# Shaping a nanobody against a Kocuria DUF3263 protein

The target was a small DUF3263 domain-containing protein from the bacterium Kocuria, and the sequence used may be just one domain of it.

Target sequence: MSAPTTTAHHGALRFGLPPDEAFPAELRALSMTELQVLHSRMCRQLDQEYLTAPYGPHPCTTGRLQDVLGELDAREGA

The binder was a nanobody, a single antibody domain with three binding loops, CDR1 to CDR3, on a supporting framework.

Starting nanobody: DVQLQESGGGLVQAGGSLRLSCAASGSISKFSYLGWWRQAPGKEREFVARIINEDDTLLADSVKGRFTISIDSAENTLALQMNRLKPEDTAVYYCFAIGRADYWGQGTQVTVSS

This is the structural model for those sequences.
């Protein structure tokens, strides 16, 4: 079995969630803490895309944030 | 659907101040990521500022210390306070919000004369 702890990417701090990184298939399966962390990662990814992309953020990133906001709304009744 | 409308633009002398407002037709609290971008003639769009959940702000380095972004829940508006304006701040300013979809306003012109 491979040793994931030897991967350079595993040891680096990650604030965003780039479009080519996996996104959870079932948001309803996440704990509230996990969902809030995911929301934060999507917001950080939007920051990077707005700051660096002349054409605005990747549609995948905005769509993922929309999905996370939808799940948060469903749990809070707001 | 949600509509965004900017106001508060105009002509101002360098060193002056303007306050931009962005009114939303729905509750602005349904958006968690809101902000402003701007575009001067012949230039690419430039991020200005954004606010997350009414209290987590980020401003572009070019405006940090001079601009402030906020949400006025009572007025249901997103605001951009612009102080110590410079001619290079001249642009059309657009508010944006991310919720069910991506929403942009129509823009408001800010012109800063020397």
């Amino acid at each position: 079995m491979s040793a994931p702890t030897t991967t350079a990417h595993h040891g680096a701090l990650r604030f965003g969630l780039p479009p080519d990184e996996a996104f959870p298939a079932e948001l309803r399966a996440l704990s509230m803490t996990e969902l809030q962390v995911l929301h934060s990662r999507m917001c950080r990814q939007l920051d990077q895309e707005y700051l660096t992309a002349p054409y605005g953020p990747h549609p995948c990133t905005t769509g993922r944030l929309q999905d996370v906001l939808g799940e948060l709304d469903a749990r809070e009744g707001a | 659907d949600v509509q965004l409308q900017e106001s508060g633009g105009g002509l101002v002398q360098a060193g002056g101040s303007l306050r931009l407002s962005c009114a939303a037709s729905g509750s602005i609290s349904k958006f968690s990521y809101l902000g402003w971008w701007r575009q001067a003639p012949g230039k690419e769009r430039e991020f200005v500022a954004r606010i997350i959940n009414e209290d987590d702000t980020l401003l572009a380095d070019s405006v940090k210390g001079r601009f402030t972004i906020s949400i006025d829940s009572a007025e249901n508006t997103l605001a951009l306070q612009m102080n110590r304006l410079k001619p290079e701040d001249t642009a059309v300013y657009y508010c944006f919000a991310i919720g069910r979809a991506d929403y942009w306003g129509q823009g408001t012109q800010v012109t800063v004369s020397s």

The site lay on the target's helices, in one stretch from Gln36 to Leu51 and another from Thr62 to Glu76. It mixed hydrophobic side chains, such as Leu46, Tyr50, Leu65 and Leu69, with charged ones, including Arg44, Asp47, Asp73 and Glu76. Residues are numbered sequentially along each chain, with no antibody numbering scheme.

All structures here were modeled, and every binding outcome is a prediction drawn from them, not a measurement. Each design changed the nanobody and was compared with the working design, the best one up to that point.

Design 1. Changing Phe31 to Trp in CDR1 gave a far better predicted binder than the start. Phenylalanine had found no steady partner. Tryptophan lay against the target's Gln36, His39, Leu69, Leu72 and Glu76, hydrogen bonding to Glu76 and, through its backbone, to His39. Its ring carries an NH donor that phenylalanine lacks, which may have anchored the loop. Although the binder's Ser32 let go of His39 and its Asp102 of Thr62, this became the working design.

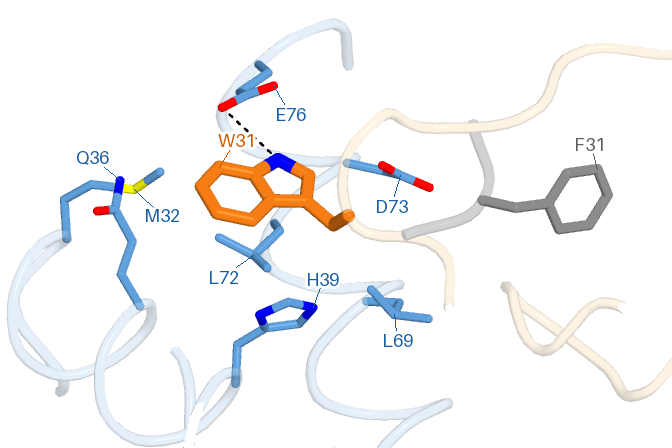
Phe31 to Trp near target His39, Leu72 and Glu76, with the old binder laid onto the new pose, the old side chain gray, the new one orange and target residues blue. Here and below, any dashes link polar atoms that lie close in one sampled model; a bond that most other predictions lack is treated as absent in the text.

Design 2. With Tyr33 to Thr in CDR1 and Ile98 to Glu in CDR3, the nanobody was expected to be a much weaker binder. Tyr33 had covered the target's Cys43, Leu46 and Tyr50 and hydrogen bonded to Asp47, while Ile98 had rested on Leu46 and Leu65. Both replacements only grazed the surface. Shortening one side chain and charging the other probably left this hydrophobic patch poorly covered, despite a new salt bridge from the binder's Lys30 to Glu76. Neither change was kept.

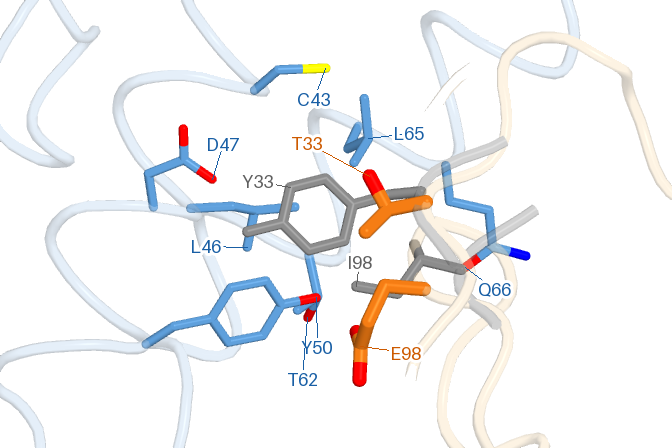
Tyr33 to Thr and Ile98 to Glu, with target Cys43, Leu46, Asp47, Tyr50 and Leu65.

Design 3. Tyr33 to Trp, on its own, made a poorer predicted binder. Tryptophan kept the packing, added the target's Leu65 and still hydrogen bonded to Asp47, but lost the bond to that residue's backbone. The bulkier ring may have fitted less comfortably, though the contacts offered no firm explanation. Tyrosine stayed.

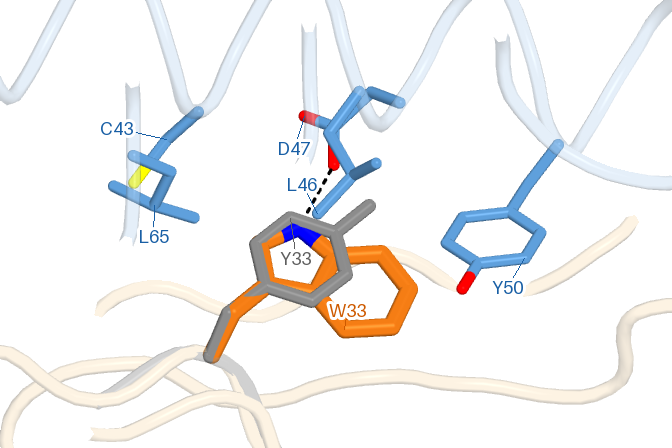
Tyr33 to Trp among target Cys43, Leu46, Asp47, Tyr50 and Leu65.

Design 4. Predicted binding was essentially unchanged by Arg100 to Ile in CDR3. Arginine had only brushed the target's Gln66, Gly70 and Asp73, and isoleucine brushed Asp73 alone. Neither seemed to contribute much, and the working design kept arginine.

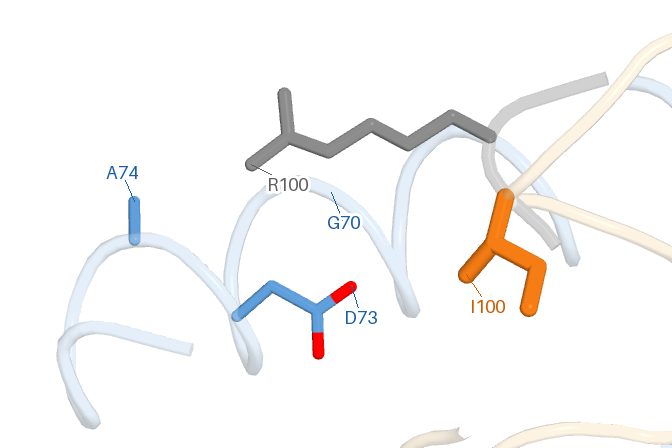
Arg100 to Ile beside target Gly70, Asp73 and Ala74.

Design 5. Ile98 to Tyr was expected to yield a weaker binder. Tyrosine gave up isoleucine's hold on the target's Leu46 and Leu65 and settled on Leu69, which the binder's Trp31 stopped packing against. A compact aliphatic side chain apparently suited these leucines better than a long aromatic one, so isoleucine remained.

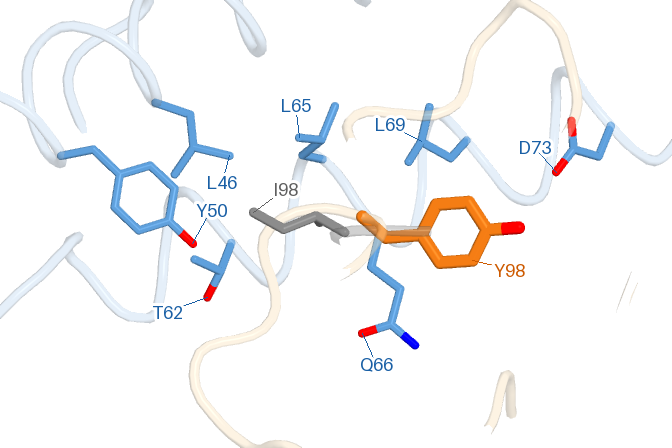
Ile98 to Tyr, with target Leu46, Leu65 and Leu69.

Design 6. Pairing Ser32 to Tyr in CDR1 with Arg100 to Ala produced a better predicted binder. Serine had scarcely reached the target's Leu69, whereas tyrosine packed against Leu69 and Asp73 and hydrogen bonded to Asp73. Alanine stayed as peripheral as arginine had been. Elsewhere, Trp31 came off Leu69 and Tyr33 lost its bond to the Asp47 backbone. The new contacts pointed to Tyr32 as the likelier cause, but it was never tested alone. Both changes entered the working design.

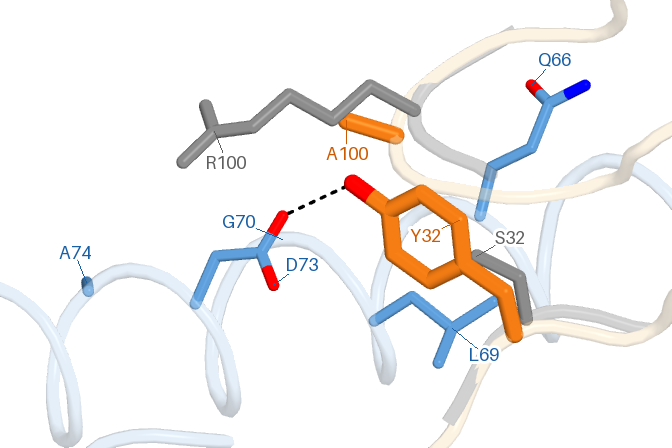
Ser32 to Tyr and Arg100 to Ala, with target Gln66, Leu69, Gly70 and Asp73.

Design 7. After Leu58 to Asn in CDR2, the nanobody was a far poorer predicted binder. Leucine had been seated against the target's Asp47 and Leu51, and asparagine made only glancing contact with them. The two side chains are similar in size, so the loss of a nonpolar surface beside Leu51 was the likely problem. Leucine was retained.

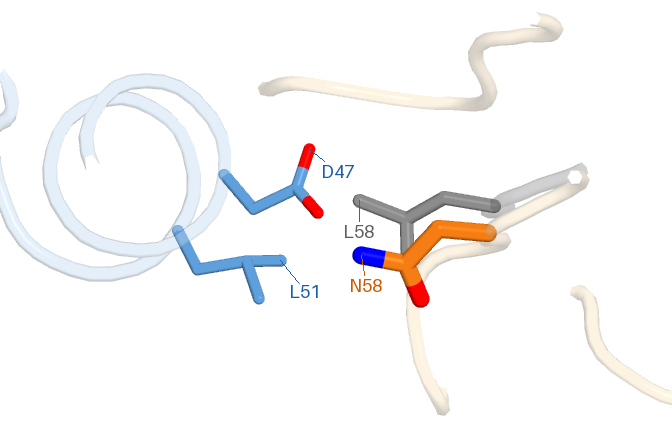
Leu58 to Asn facing target Asp47 and Leu51.

Design 8. A much weaker binder was expected from Leu58 to Gly together with Ile98 to Tyr. Glycine, having no side chain, lost the packing on the target's Asp47 and Leu51. Tyr98 this time spread over Leu46, Tyr50, Thr62 and Leu65 and hydrogen bonded to Tyr50, while the binder's Tyr32 lost its hold on Asp73. Both positions had already suffered from single changes, so either could have contributed. The pair was dropped.

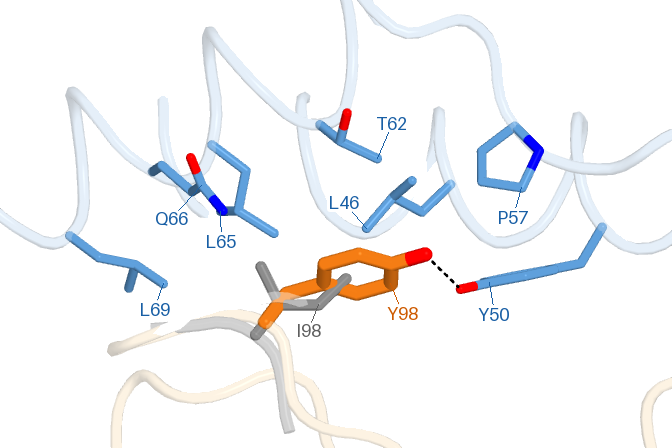
Ile98 to Tyr, with target Leu46, Tyr50, Thr62 and Leu65.

Design 9. Phe96 to Arg, at the base of CDR3, was expected to make a stronger binder. Phenylalanine had packed against the target's Tyr50, and arginine hydrogen bonded to it instead. A long, flexible donor may suit this tyrosine better than a second ring does. The gain came even though the binder's Tyr33 stopped packing on Tyr50 and its Asp102 lost a hydrogen bond to Gln66. Arg96 joined the working design.

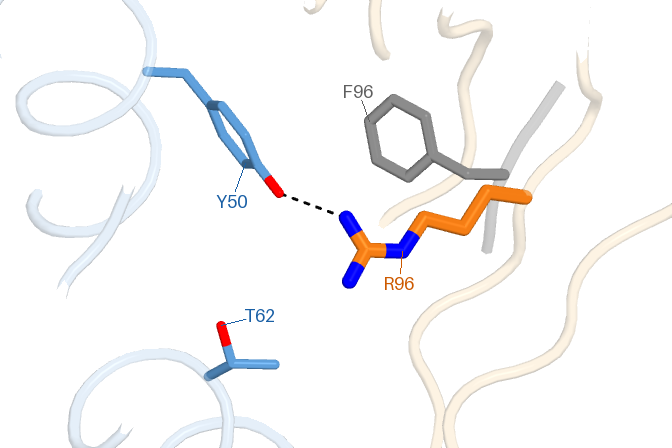
Phe96 to Arg near target Tyr50 and Thr62.

Design 10. Combining Trp31 to Leu with Tyr33 to Gln gave a far poorer predicted binder. No reliable bound arrangement emerged, so the new contacts could not be read. The changes removed the ring that met the target's His39, Leu72 and Glu76 and the one that met Cys43, Leu46, Asp47 and Leu65. Losing both plausibly left CDR1 with too little grip, and neither change went forward.

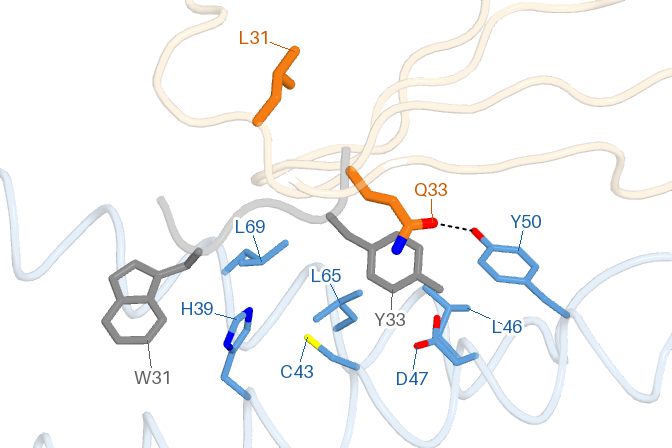
Trp31 to Leu and Tyr33 to Gln, with target His39, Cys43, Leu46 and Asp47.

Design 11. Ala100 to Lys left the nanobody an equally good predicted binder. Like alanine, lysine only skimmed the target's Gln66, Leu69, Gly70 and Asp73, and its positive charge formed no salt bridge with the aspartate. Alanine stayed.

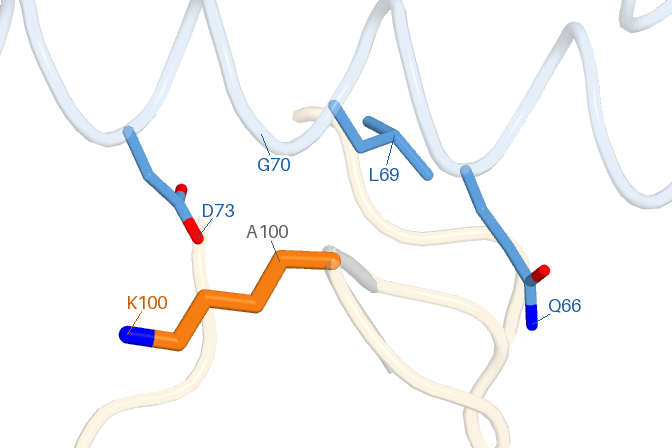
Ala100 to Lys beside target Gln66, Leu69, Gly70 and Asp73.

Design 12. With Trp31 to His, the nanobody was expected to bind about as well as before. Histidine no longer packed on the target's Gln36, but it kept the packing on His39 and Leu72 and the hydrogen bonds to His39 and Glu76. Histidine and tryptophan both offer a ring NH, which suggested that hydrogen bonding mattered more here than ring size. The working design kept tryptophan.

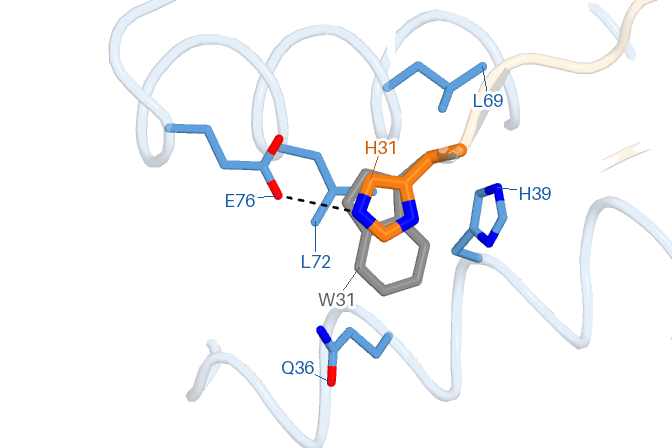
Trp31 to His, with target Gln36, His39, Leu72 and Glu76.

Design 13. Asp56 to Trp in CDR2 made a neither better nor poorer predicted binder. A salt bridge to the target's Arg44 gave way to packing on Ser40, Cys43 and Arg44, and the binder's Arg50 no longer sat close to the like charge of Arg44. The gains and the loss may have roughly canceled. Aspartate was kept.

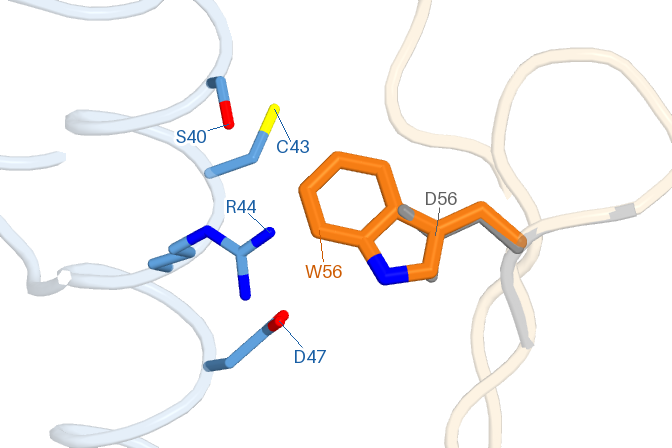
Asp56 to Trp near target Ser40, Cys43 and Arg44.

Design 14. Arg96 to Tyr plus Asp102 to Glu, both in CDR3, was expected to give a weaker binder. Tyr96 packed on the target's Tyr50 without arginine's hydrogen bond, and the binder's Tyr33 returned to that ring too. Glu102 remained at the fringe, near Thr62 and Gln66. The result resembled a reversal of design 9, though the glutamate could have shared the blame. Both changes were discarded.

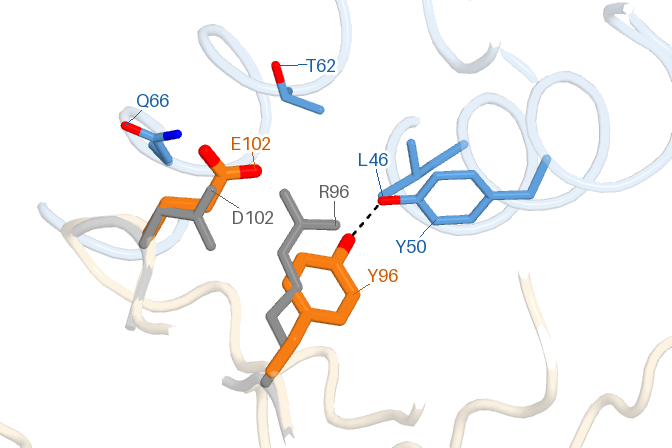
Arg96 to Tyr and Asp102 to Glu, with target Tyr50, Thr62 and Gln66.

Design 15. The nanobody carrying Leu58 to His and, in CDR3, Gly99 to Phe was a much poorer predicted binder. Its position on the target could not be modeled with confidence. Histidine replaced the leucine that had packed on the target's Asp47 and Leu51, and phenylalanine added bulk where glycine had passed near Gln66 and Leu69. Either might have disrupted the fit, and neither was adopted.

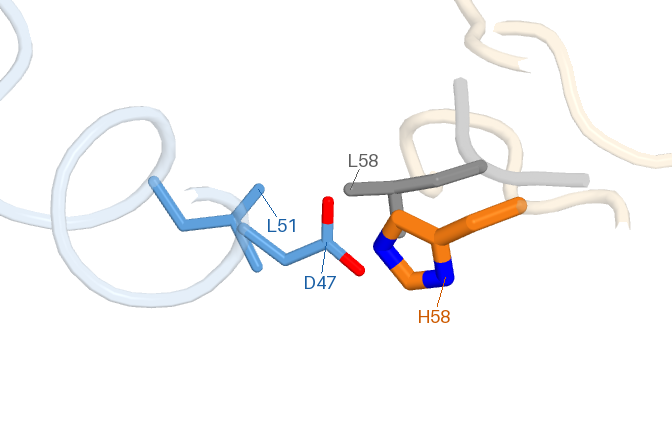
Leu58 to His, with target Asp47 and Leu51.

Design 16. Ala100 to Pro made no real difference to predicted binding. Proline packed against the target's Leu69, Gly70 and Asp73, which alanine had only lightly touched. Even closer contact seemed to earn little at this position, so alanine remained.

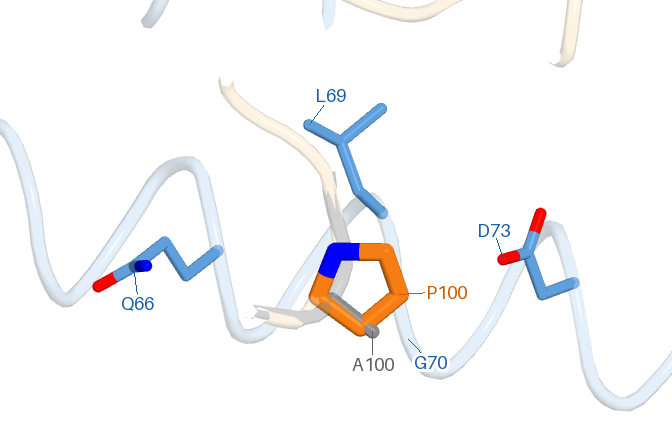
Ala100 to Pro against target Leu69, Gly70 and Asp73.

Design 17. Tyr33 to Ile with Ala100 to Arg resulted in a poorer predicted binder. Isoleucine still packed on the target's Cys43 and Leu65, but lost Leu46 and could not hydrogen bond to Asp47. The binder's Ile98 also slipped off Leu65, while Arg100 formed a salt bridge with Asp73. Given how tolerant position 100 had been, the missing tyrosine was the likelier cause. The working design stood.

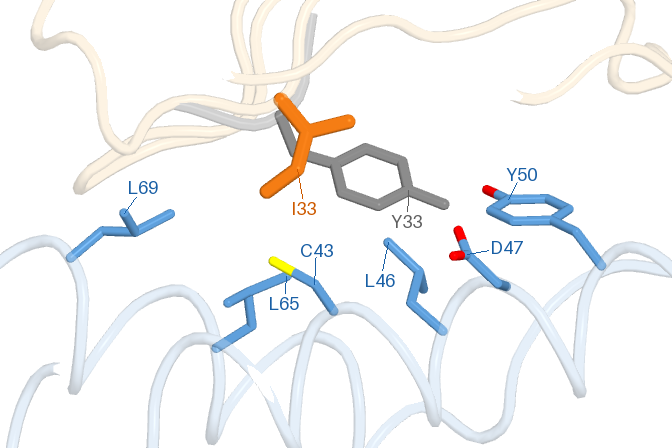
Tyr33 to Ile among target Cys43, Leu46, Asp47 and Leu65.

Design 18. Changing Arg50 to His in CDR2 was expected to make a far weaker binder. Arginine had formed a salt bridge with the target's Asp47, despite lying near the positive Arg44. The shorter, mostly neutral histidine packed on Asp47 and hydrogen bonded to it, and the binder's Tyr32 lost its packing on Leu69 and Asp73. The charge pair was probably worth more than any relief from repulsion. Arginine stayed.

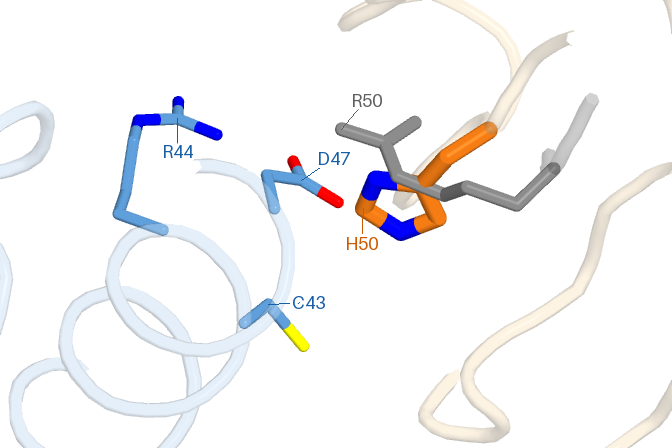
Arg50 to His, with target Cys43, Arg44 and Asp47.

Design 19. A poorer predicted binder came from Arg96 to Leu. Leucine hardly reached the target's Tyr50 and could not hydrogen bond to it. The binder's Tyr33 gained packing on Asp47 and Tyr50, and its Asp102 bonded to Gln66 again, but these did not compensate. This supported the idea that position 96 benefits from a long donor, and arginine was kept.

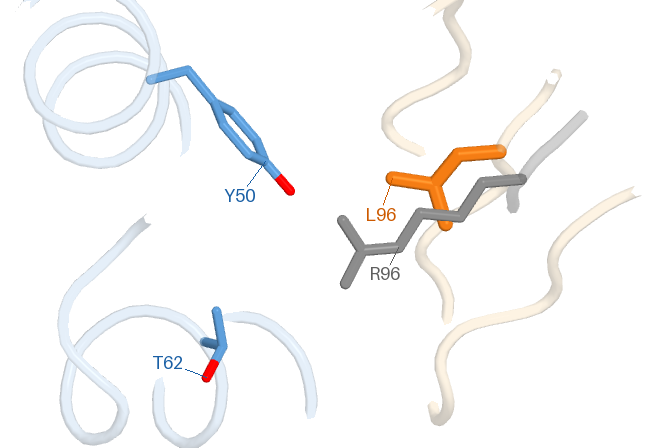
Arg96 to Leu near target Tyr50 and Thr62.

The best overall was design 9, which carried Phe31 to Trp, Ser32 to Tyr, Phe96 to Arg and Arg100 to Ala. It was a far better predicted binder than the start, with a confidently modeled interface.

Final nanobody: DVQLQESGGGLVQAGGSLRLSCAASGSISKWYYLGWWRQAPGKEREFVARIINEDDTLLADSVKGRFTISIDSAENTLALQMNRLKPEDTAVYYCRAIGAADYWGQGTQVTVSS

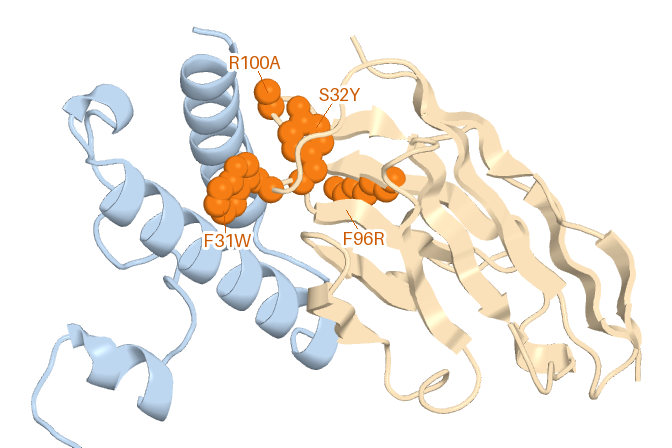
The whole final complex, with the target pale blue, the binder pale orange and side chains that differ from the start as orange spheres.

For this target, the predictions favored a CDR1 rich in rings that can also hydrogen bond. Position 31 did best with tryptophan or histidine, reaching the target's His39, Leu72 and Glu76. Tyrosine at 33 covered Cys43, Leu46 and Leu65 while bonding to Asp47. Tyrosine at 32, facing Leu69 and Asp73, probably helped too, though it arrived with a second change.

Beyond that loop, they favored arginine at 50 to pair with the target's Asp47, leucine at 58 against Asp47 and Leu51, arginine at 96 to bond with Tyr50, and a compact isoleucine at 98 beside Leu65. The framework's Trp37 and Phe47 also packed on Tyr50 but were never varied. Position 100 tolerated very different side chains, and 56 accepted either aspartate or tryptophan.

The predictions argued against replacing Tyr33, putting polar residues or glycine at 58, giving up the positive charge at 50, using tyrosine or glutamate at 98, and relying on packing alone at 96. Extra contact at the edges did little for predicted binding, while the favored side chains matched both the shape and the polarity of the surface they met.